Mutating a nanobody against an actinomycete SH3 domain-containing protein

The starting design is a 118-residue nanobody set against an SH3 domain-containing protein from Actinomycetes, with its CDRs and part of its framework facing a site made mostly of loops. All structures and binding effects here come from computation, and none has been measured. Residues are numbered sequentially along each chain, without an antibody numbering scheme.

Target sequence: MAGSRVSRKVLRTVGMSLAAVGLAAGANLVTATAGSAAAAISCSGWGHSNKDAGEGYSKGTYALKTGPYAACGNVGGGQTYSGTHLYYHCYVINDYGNSWTYARIDGSSAAGWFSDDNLDDGGALAPC

Starting nanobody: QVQLQESGGGLVQAGGSLRLSCAASGSSLSLYNVGWYRQAPGKEREFVAAISRSGSSNYADSVKGRFTISRDNAKNTVYLQMNSLKPEDTAVYYCAVRVADGGTSFYWGQGTQVTVSS

The two are predicted to dock like this:
């Protein structure tokens, strides 16, 4: 029996993904102005701690974020390039079902949320 | 695409030991950070331990000092040595890897039951 891959959108309830979903359940909401009906996200209040011994490399030009969404602001000094080395702290699943790792750039104090799709190894294994 | 198979579960008395194995096929496990997770009846699946591609390891607080994760790349296998087992360790144990494939993909094994009796 092969392990199953969790599909991004169509399989929010694949049985194996429930552990990861539970970790994202605390996602905060931020009200967007686009028609007032848009889902709100929160860029703050996401807990994190340094409990993952993993490390990896950015796949390109991206930024560490203040919260686990692309719409959140950039952390100062948090720009990466292809091959930028990061130390992982932990991961969350955001309200869209997307996985984000809290990480620090090697050689820097810059730390923030980074999309797991932009890491060469898919990110941290320890949930926040 | 990688497939994972856990083994080594069973019934053990409190204070005993078990060694779980996570054998991979379809890809070299040396390419992956590998995690162990567990799920007790009626509870959410929880993180237990992980080992990075470089051999660094980390553990949940509830198992530190009792469990040891290791890898044997020649056998394409990751192990979880579980010592000083407690009834609270009773769960189905899963190994998993992550991949950067455009989503939040964990690739899970089928699980192995560990039952610790008092």
């Amino acid at each position: 029996m092969a392990g199953s891959r969790v599909s991004r959108k169509v399989l929010r309830t694949v049985g194996m993904s429930l552990a990861a979903v539970g970790l994202a359940a605390g996602a905060n909401l931020v009200t967007a102005t686009a028609g007032s009906a848009a889902a709100a996200i929160s860029c703050s209040g996401w807990g994190h701690s340094n409990k993952d011994a993993g490390e990896g490399y950015s796949k390109g030009t991206y930024a560490l974020k203040t919260g686990p969404y692309a719409a959140c602001g950039n952390v100062g000094g948090g720009q990466t390039y292809s091959g930028t080395h990061l130390y992982y702290h932990c991961y969350v699943i955001n309200d869209y079902g997307n996985s984000w790792t809290y990480a620090r750039i090697d050689g820097s104090s810059a730390a923030g949320w980074f999309s797991d799709d932009n890491l060469d190894d898919g990110g941290a294994l320890a949930p926040c | 695409q990688v497939q994972l198979q856990e083994s080594g579960g069973g019934l053990v008395q409190a204070g005993g030991s078990l060694r779980l194995s996570c054998a991979a096929s379809g890809s070299s496990l040396s390419l992956y950070n590998v995690g162990w997770y567990r799920q007790a009846p009626g509870k959410e699946r929880e993180f237990v331990a992980a080992i990075s591609r470089s051999g660094s390891s980390n553990y949940a607080d509830s198992v530190k000092g009792r469990f040891t994760i290791s890898r044997d790349n020649a056998k394409n296998t990751v192990y979880l040595q579980m010592n000083s087992l407690k009834p609270e360790d009773t769960a189905v144990y899963y190994c998993a890897v992550r991949v950067a494939d455009g989503g939040t993909s964990f690739y899970w094994g089928q699980g192995t039951q560990v039952t610790v009796s008092s």

The binder's Asn33, Phe47, Ala50, Arg98 and Phe106 gather around target Leu125, whose backbone hydrogen-bonds to framework Tyr37. In CDR2, Arg53 forms salt bridges with target Asp120 and Asp121, and Asn58 lies along target Lys51 to Ala53. In CDR3, Arg98 pairs with target Asp116. Each candidate is built on the best design so far, called the parent, and compared with it.

Ser52Leu, in CDR2, makes predicted binding much weaker. The serine only grazes target Ala53 and Gly54, whereas leucine presses against both. The pose shifts, and binder Asn58 loses its hold on target Lys51. There seems to be too little room here for a large side chain, and the parent stays.

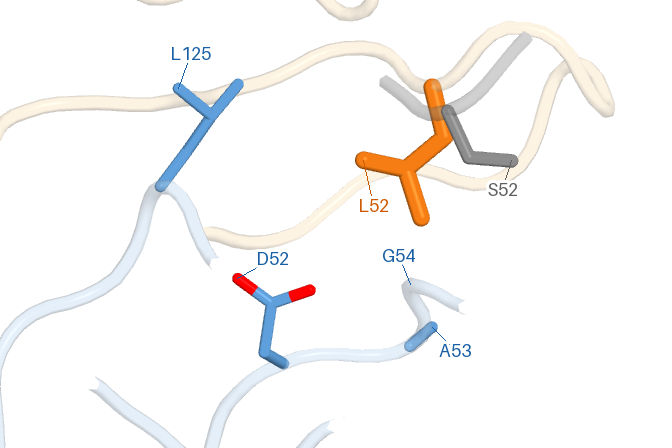
Ser52Leu beside target Asp52, Ala53 and Gly54, with the old side chain in gray, the new one in orange and target residues in blue. These views use one predicted model apiece and draw its polar contacts as dashes; the text counts only contacts that most of the models share.

Asn58Ser in CDR2 and Gly103Lys in CDR3 together give higher predicted affinity. Serine gives up the asparagine's contacts with target Lys51 but still packs against Asp52 and Ala53 and bonds to the Ala53 backbone. Lys103, like the glycine before it, hardly reaches target Asp117. A positive charge may suit this acidic surface, but the contacts do not explain the gain, and neither mutation is tested alone. Both go into the new parent.

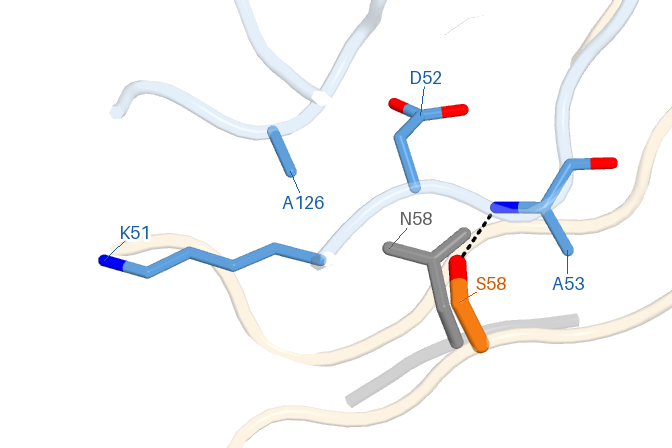
Asn58Ser with target Lys51, Asp52 and Ala53.

With Ser56Val in CDR2 and Phe106Trp in CDR3, predicted binding is essentially unchanged. Valine turns a glancing contact with target Ala53 into packing, and tryptophan covers Leu125 as well as Tyr91, where phenylalanine in this parent rests on Tyr91 alone. Binder Thr104 gains hydrogen bonds to target Asp117, while Ser54 loses one to target Glu55. Gains and losses may cancel, and neither mutation is kept.

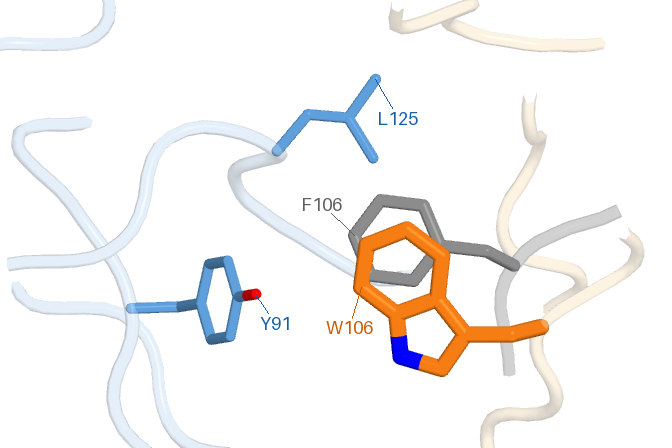
Phe106Trp with target Tyr91 and Leu125.

The CDR3 pair Gly102His and Thr104Ser leaves predicted affinity about level. Histidine loses the backbone hydrogen bond that glycine makes to target Asp117. Ser104 trades threonine's packing on target Ser99 for hydrogen bonds to Asp117 and the Asp116 backbone. One change may offset the other, and the parent stands.

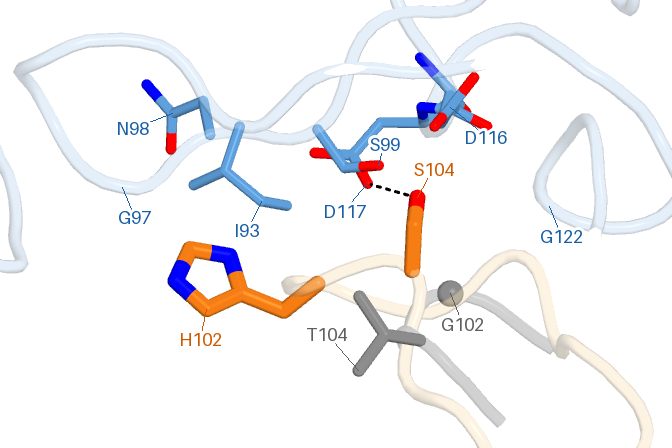
Thr104Ser and Gly102His near target Ser99, Asp116 and Asp117.

Combining Gly102Arg with Phe106His is predicted to weaken binding. Arginine forms no salt bridge with target Asp117, and glycine's backbone bond to that residue disappears. His106 still lies against target Tyr91, but its smaller, more polar ring is probably a poorer partner than phenylalanine. Either mutation could contribute, and both are dropped.

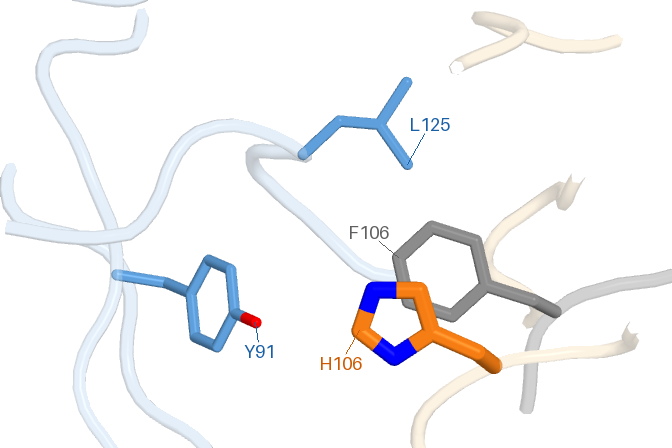
Phe106His with target Tyr91 and Leu125.

Asn33Gln, in CDR1, is predicted to strengthen binding. Glutamine retains the asparagine's hydrogen bond to target Asp121 and its packing on Leu125. With one more methylene, it also bonds to the Gly123 backbone and packs against Tyr88 and Asp121. The pose adjusts, bringing binder Arg98 against target Tyr91. Longer reach with the same amide chemistry is the likely benefit, and this candidate becomes the parent.

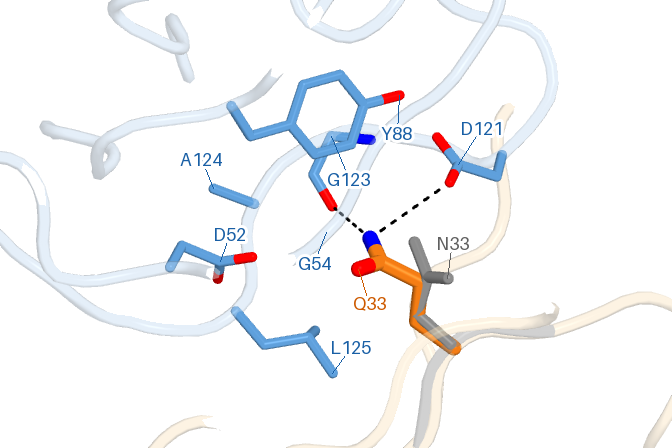
Asn33Gln, with the old binder laid onto the new pose, among target Tyr88, Asp121, Gly123 and Leu125.

For Gly35Arg, also in CDR1, predicted binding is far weaker. The glycine sits just within reach of target Leu125, and with arginine there the complex cannot be placed with confidence, so no new contacts can be described. A long, charged side chain plausibly crowds the space that Leu125 needs. Gly35 stays.

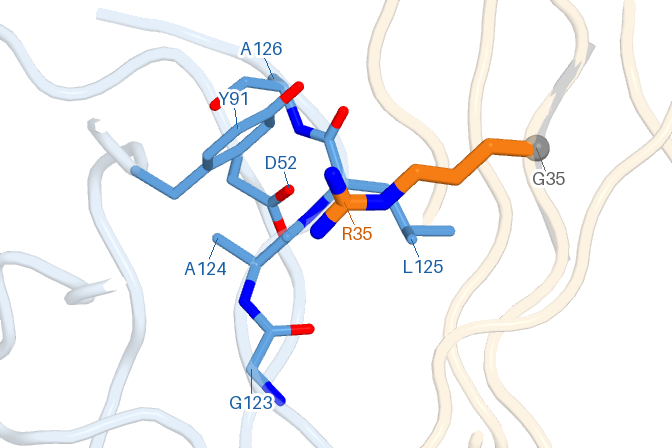
Gly35Arg, with the variant laid onto the earlier design's pose, near target Gly123, Ala124 and Leu125.

Gly102Arg paired with Ser105Tyr makes little difference to predicted binding. Arginine, like glycine in this parent, only brushes target Asp117. Ser105 scarcely meets target Val6, whereas tyrosine, in a shifted pose, packs on Asn98 and Ser99 and bonds to the Ser99 backbone. The added contacts bring no evident benefit, and the parent is retained.

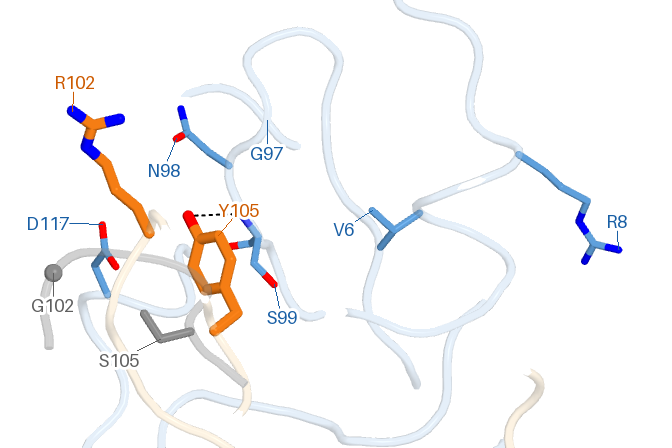
Ser105Tyr and Gly102Arg near target Asn98, Ser99 and Asp117.

Ser105Asp on its own yields about the same predicted affinity as the parent. Aspartate replaces the faint Val6 contact with a salt bridge to target Arg5, near the N-terminus. As the pose moves, binder Gln33 leaves target Tyr88 and Asp121 and bonds to Asp52 instead. The new ion pair may simply be paid for elsewhere, and it is not carried forward.

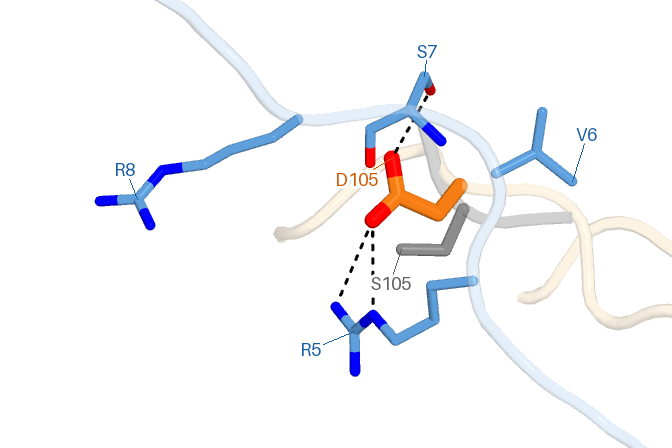
Ser105Asp beside target Arg5, Val6, Ser7 and Arg8.

When Arg98Gly accompanies Ser105Asp, predicted affinity is much lower. Arg98 bridges to target Asp116, hydrogen-bonds to Ser99 and the Gly122 and Ala124 backbones, and packs on Tyr91, Gly122 and Leu125. Glycine can do almost none of this. Asp105 again finds target Arg5, and CDR3 gains other N-terminal contacts while Phe106 leaves target Tyr91. Since Ser105Asp alone is neutral, losing the arginine is the likely cause. The parent stays.

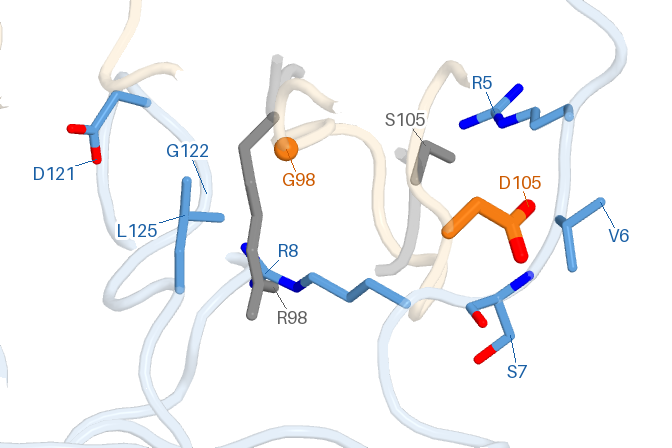
Arg98Gly and Ser105Asp with target Arg5, Gly122 and Leu125.

Ser52Phe with Phe106Met is predicted to weaken binding greatly. The new ring at 52 lies against target Asp52, Ala53 and Gly54, a stretch that serine hardly contacts. Met106 keeps target Leu125 but loses Tyr91, and in the altered pose binder Gln33 loses its bond to the target Gly123 backbone. Crowding at 52 would match the leucine result, although methionine may share the blame. Neither is kept.

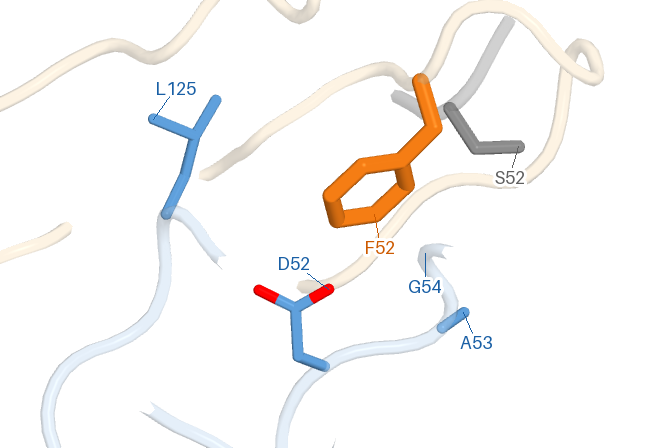
Ser52Phe against target Asp52, Ala53 and Gly54.

After Ser58Asp, predicted binding is much weaker. Aspartate preserves serine's hydrogen bond to the target Ala53 backbone and adds packing on Asp52 and Ala53, but it puts a negative charge close to Asp52. Repulsion probably outweighs the extra contact, since neutral asparagine and serine are both accommodated here. Ser58 remains.

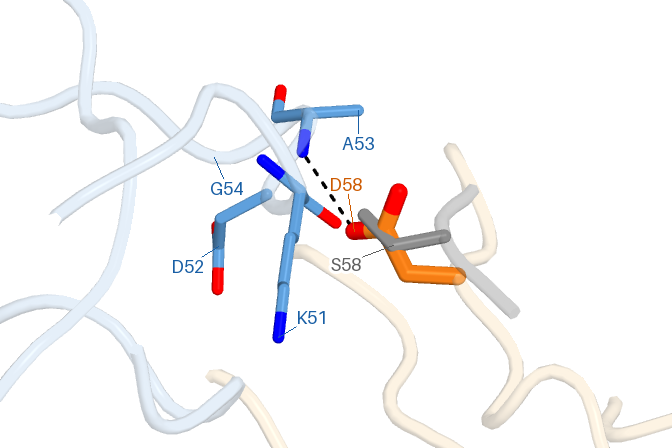
Ser58Asp next to target Asp52 and Ala53.

Gly102Asn has no appreciable effect on predicted affinity. The pose shifts, but asparagine, like glycine, stays at the fringe of target Asp117. None of the side chains tried at 102 finds a real partner, and the parent is unchanged.

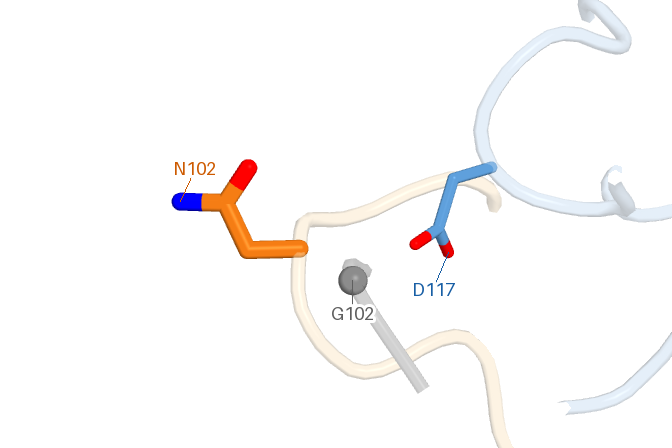
Gly102Asn near target Asp117.

Ser105Asp together with Phe106Tyr gives lower predicted affinity. Asp105 once more pairs with target Arg5. Tyr106 keeps target Leu125 but leaves Tyr91 for Leu11 and a backbone bond with Val6, while binder Arg98 loses target Tyr91 and its bond to the Ala124 backbone. Because the aspartate alone is neutral, the added hydroxyl is the likelier culprit, at least in this combination. Both mutations are dropped.

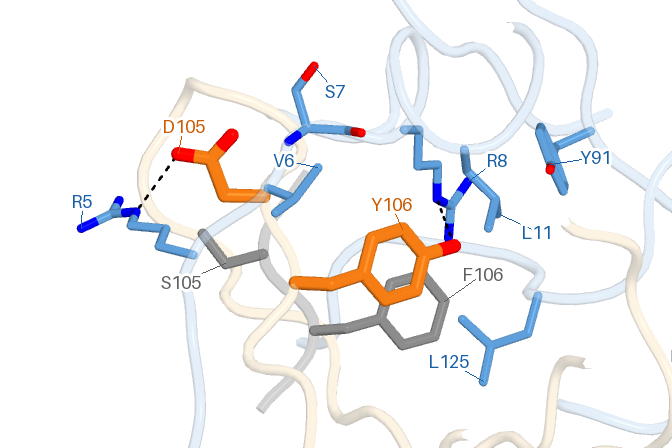
Phe106Tyr and Ser105Asp with target Arg5, Val6, Tyr91 and Leu125.

With Arg53Asn and Phe106Tyr, predicted affinity is far lower. Arginine's salt bridges to target Asp120 and Asp121 vanish, and the shorter asparagine makes no lasting contact. In the shifted pose, Tyr106 only skims target Tyr91 and Leu125, both of which phenylalanine packs against. The two losses cannot be separated, and the parent stays.

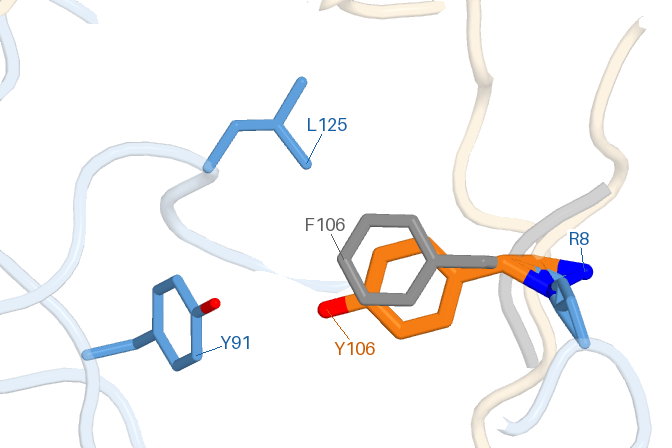
Phe106Tyr, with the old binder laid onto the new pose, near target Tyr91 and Leu125.

Arg98Lys and Thr104Ser, both in CDR3, make predicted binding stronger. Lysine keeps the salt bridge to target Asp116, the bonds to Ser99 and the Ala124 backbone, and the packing on Gly122 and Leu125, though it gives up Tyr91 and the Gly122 backbone bond. Ser104 hydrogen-bonds to target Asp117, which threonine barely reaches, and binder Ala100 and Gly102 close in on the same residue. This closer fit may outweigh Gln33 losing target Tyr88 and Asp121, and binder Asp101 nearing the like-charged Asp117. Neither mutation is tested alone, and the pair forms the new parent.

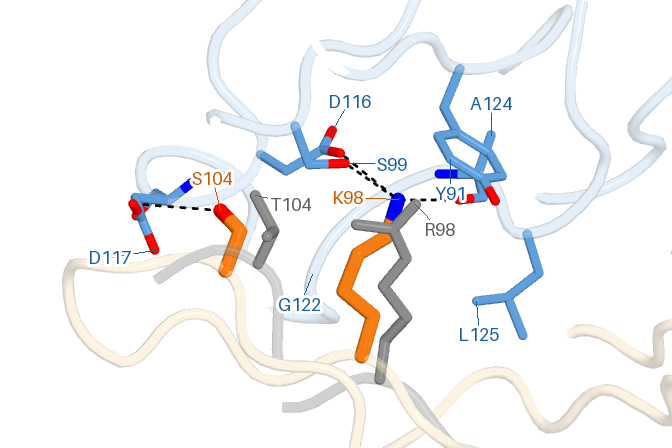
Arg98Lys and Thr104Ser with target Ser99, Asp116, Asp117 and Leu125.

The CDR2 pair Arg53Glu and Ser54Lys leaves predicted binding roughly where it is. Glutamate forfeits the salt bridges to target Asp120 and Asp121 and sits against the like-charged Asp121. Lysine turns serine's hydrogen bond to target Glu55 into a salt bridge. That may compensate, though the contacts do not fully explain why the charge reversal is tolerated. The parent is kept.

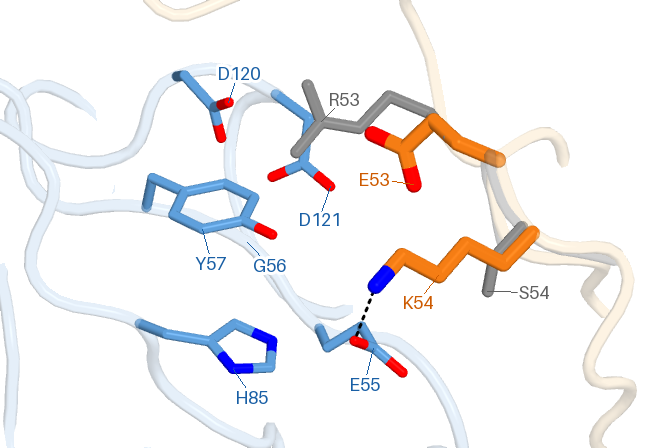
Arg53Glu and Ser54Lys with target Glu55, Asp120 and Asp121.

The best design overall carries Asn33Gln, Asn58Ser, Arg98Lys, Gly103Lys and Thr104Ser. Its interface is modelled with confidence, and its predicted binding is much stronger than that of the starting design.

Final nanobody: QVQLQESGGGLVQAGGSLRLSCAASGSSLSLYQVGWYRQAPGKEREFVAAISRSGSSSYADSVKGRFTISRDNAKNTVYLQMNSLKPEDTAVYYCAVKVADGKSSFYWGQGTQVTVSS

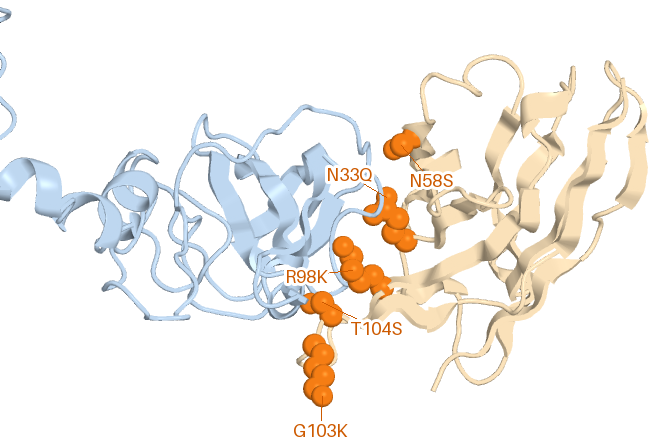
The whole final complex, with the target in pale blue, the binder in pale orange and the side chains that differ from the start as orange spheres.

For this target, the predictions favor a binder that encloses target Leu125 with Gln33, Phe47, Ala50 and Phe106, while Tyr37 bonds to its backbone. Glutamine is preferred to asparagine at 33, where it reaches the target Gly123 backbone. Position 106 suits a largely nonpolar aromatic against target Tyr91: phenylalanine serves and tryptophan appears tolerated, whereas every candidate with histidine, methionine or tyrosine there has weaker predicted binding, always alongside another mutation.

On the acidic part of the site, the predictions favor a long, positive side chain at binder position 98 for target Asp116, with lysine there and serine at 104 letting CDR3 settle around target Asp117. Arg53 pairs with target Asp120 and Asp121, though it appears replaceable when Lys54 engages target Glu55. Position 58 does best with a neutral, polar residue that bonds to the target Ala53 backbone. The changes to avoid are bulk at 52, arginine at 35, a negative charge at 58 and removal of the side chain at 98. New side chains at 102 and 105, including one that reaches the target's N-terminus, offer no predicted gain.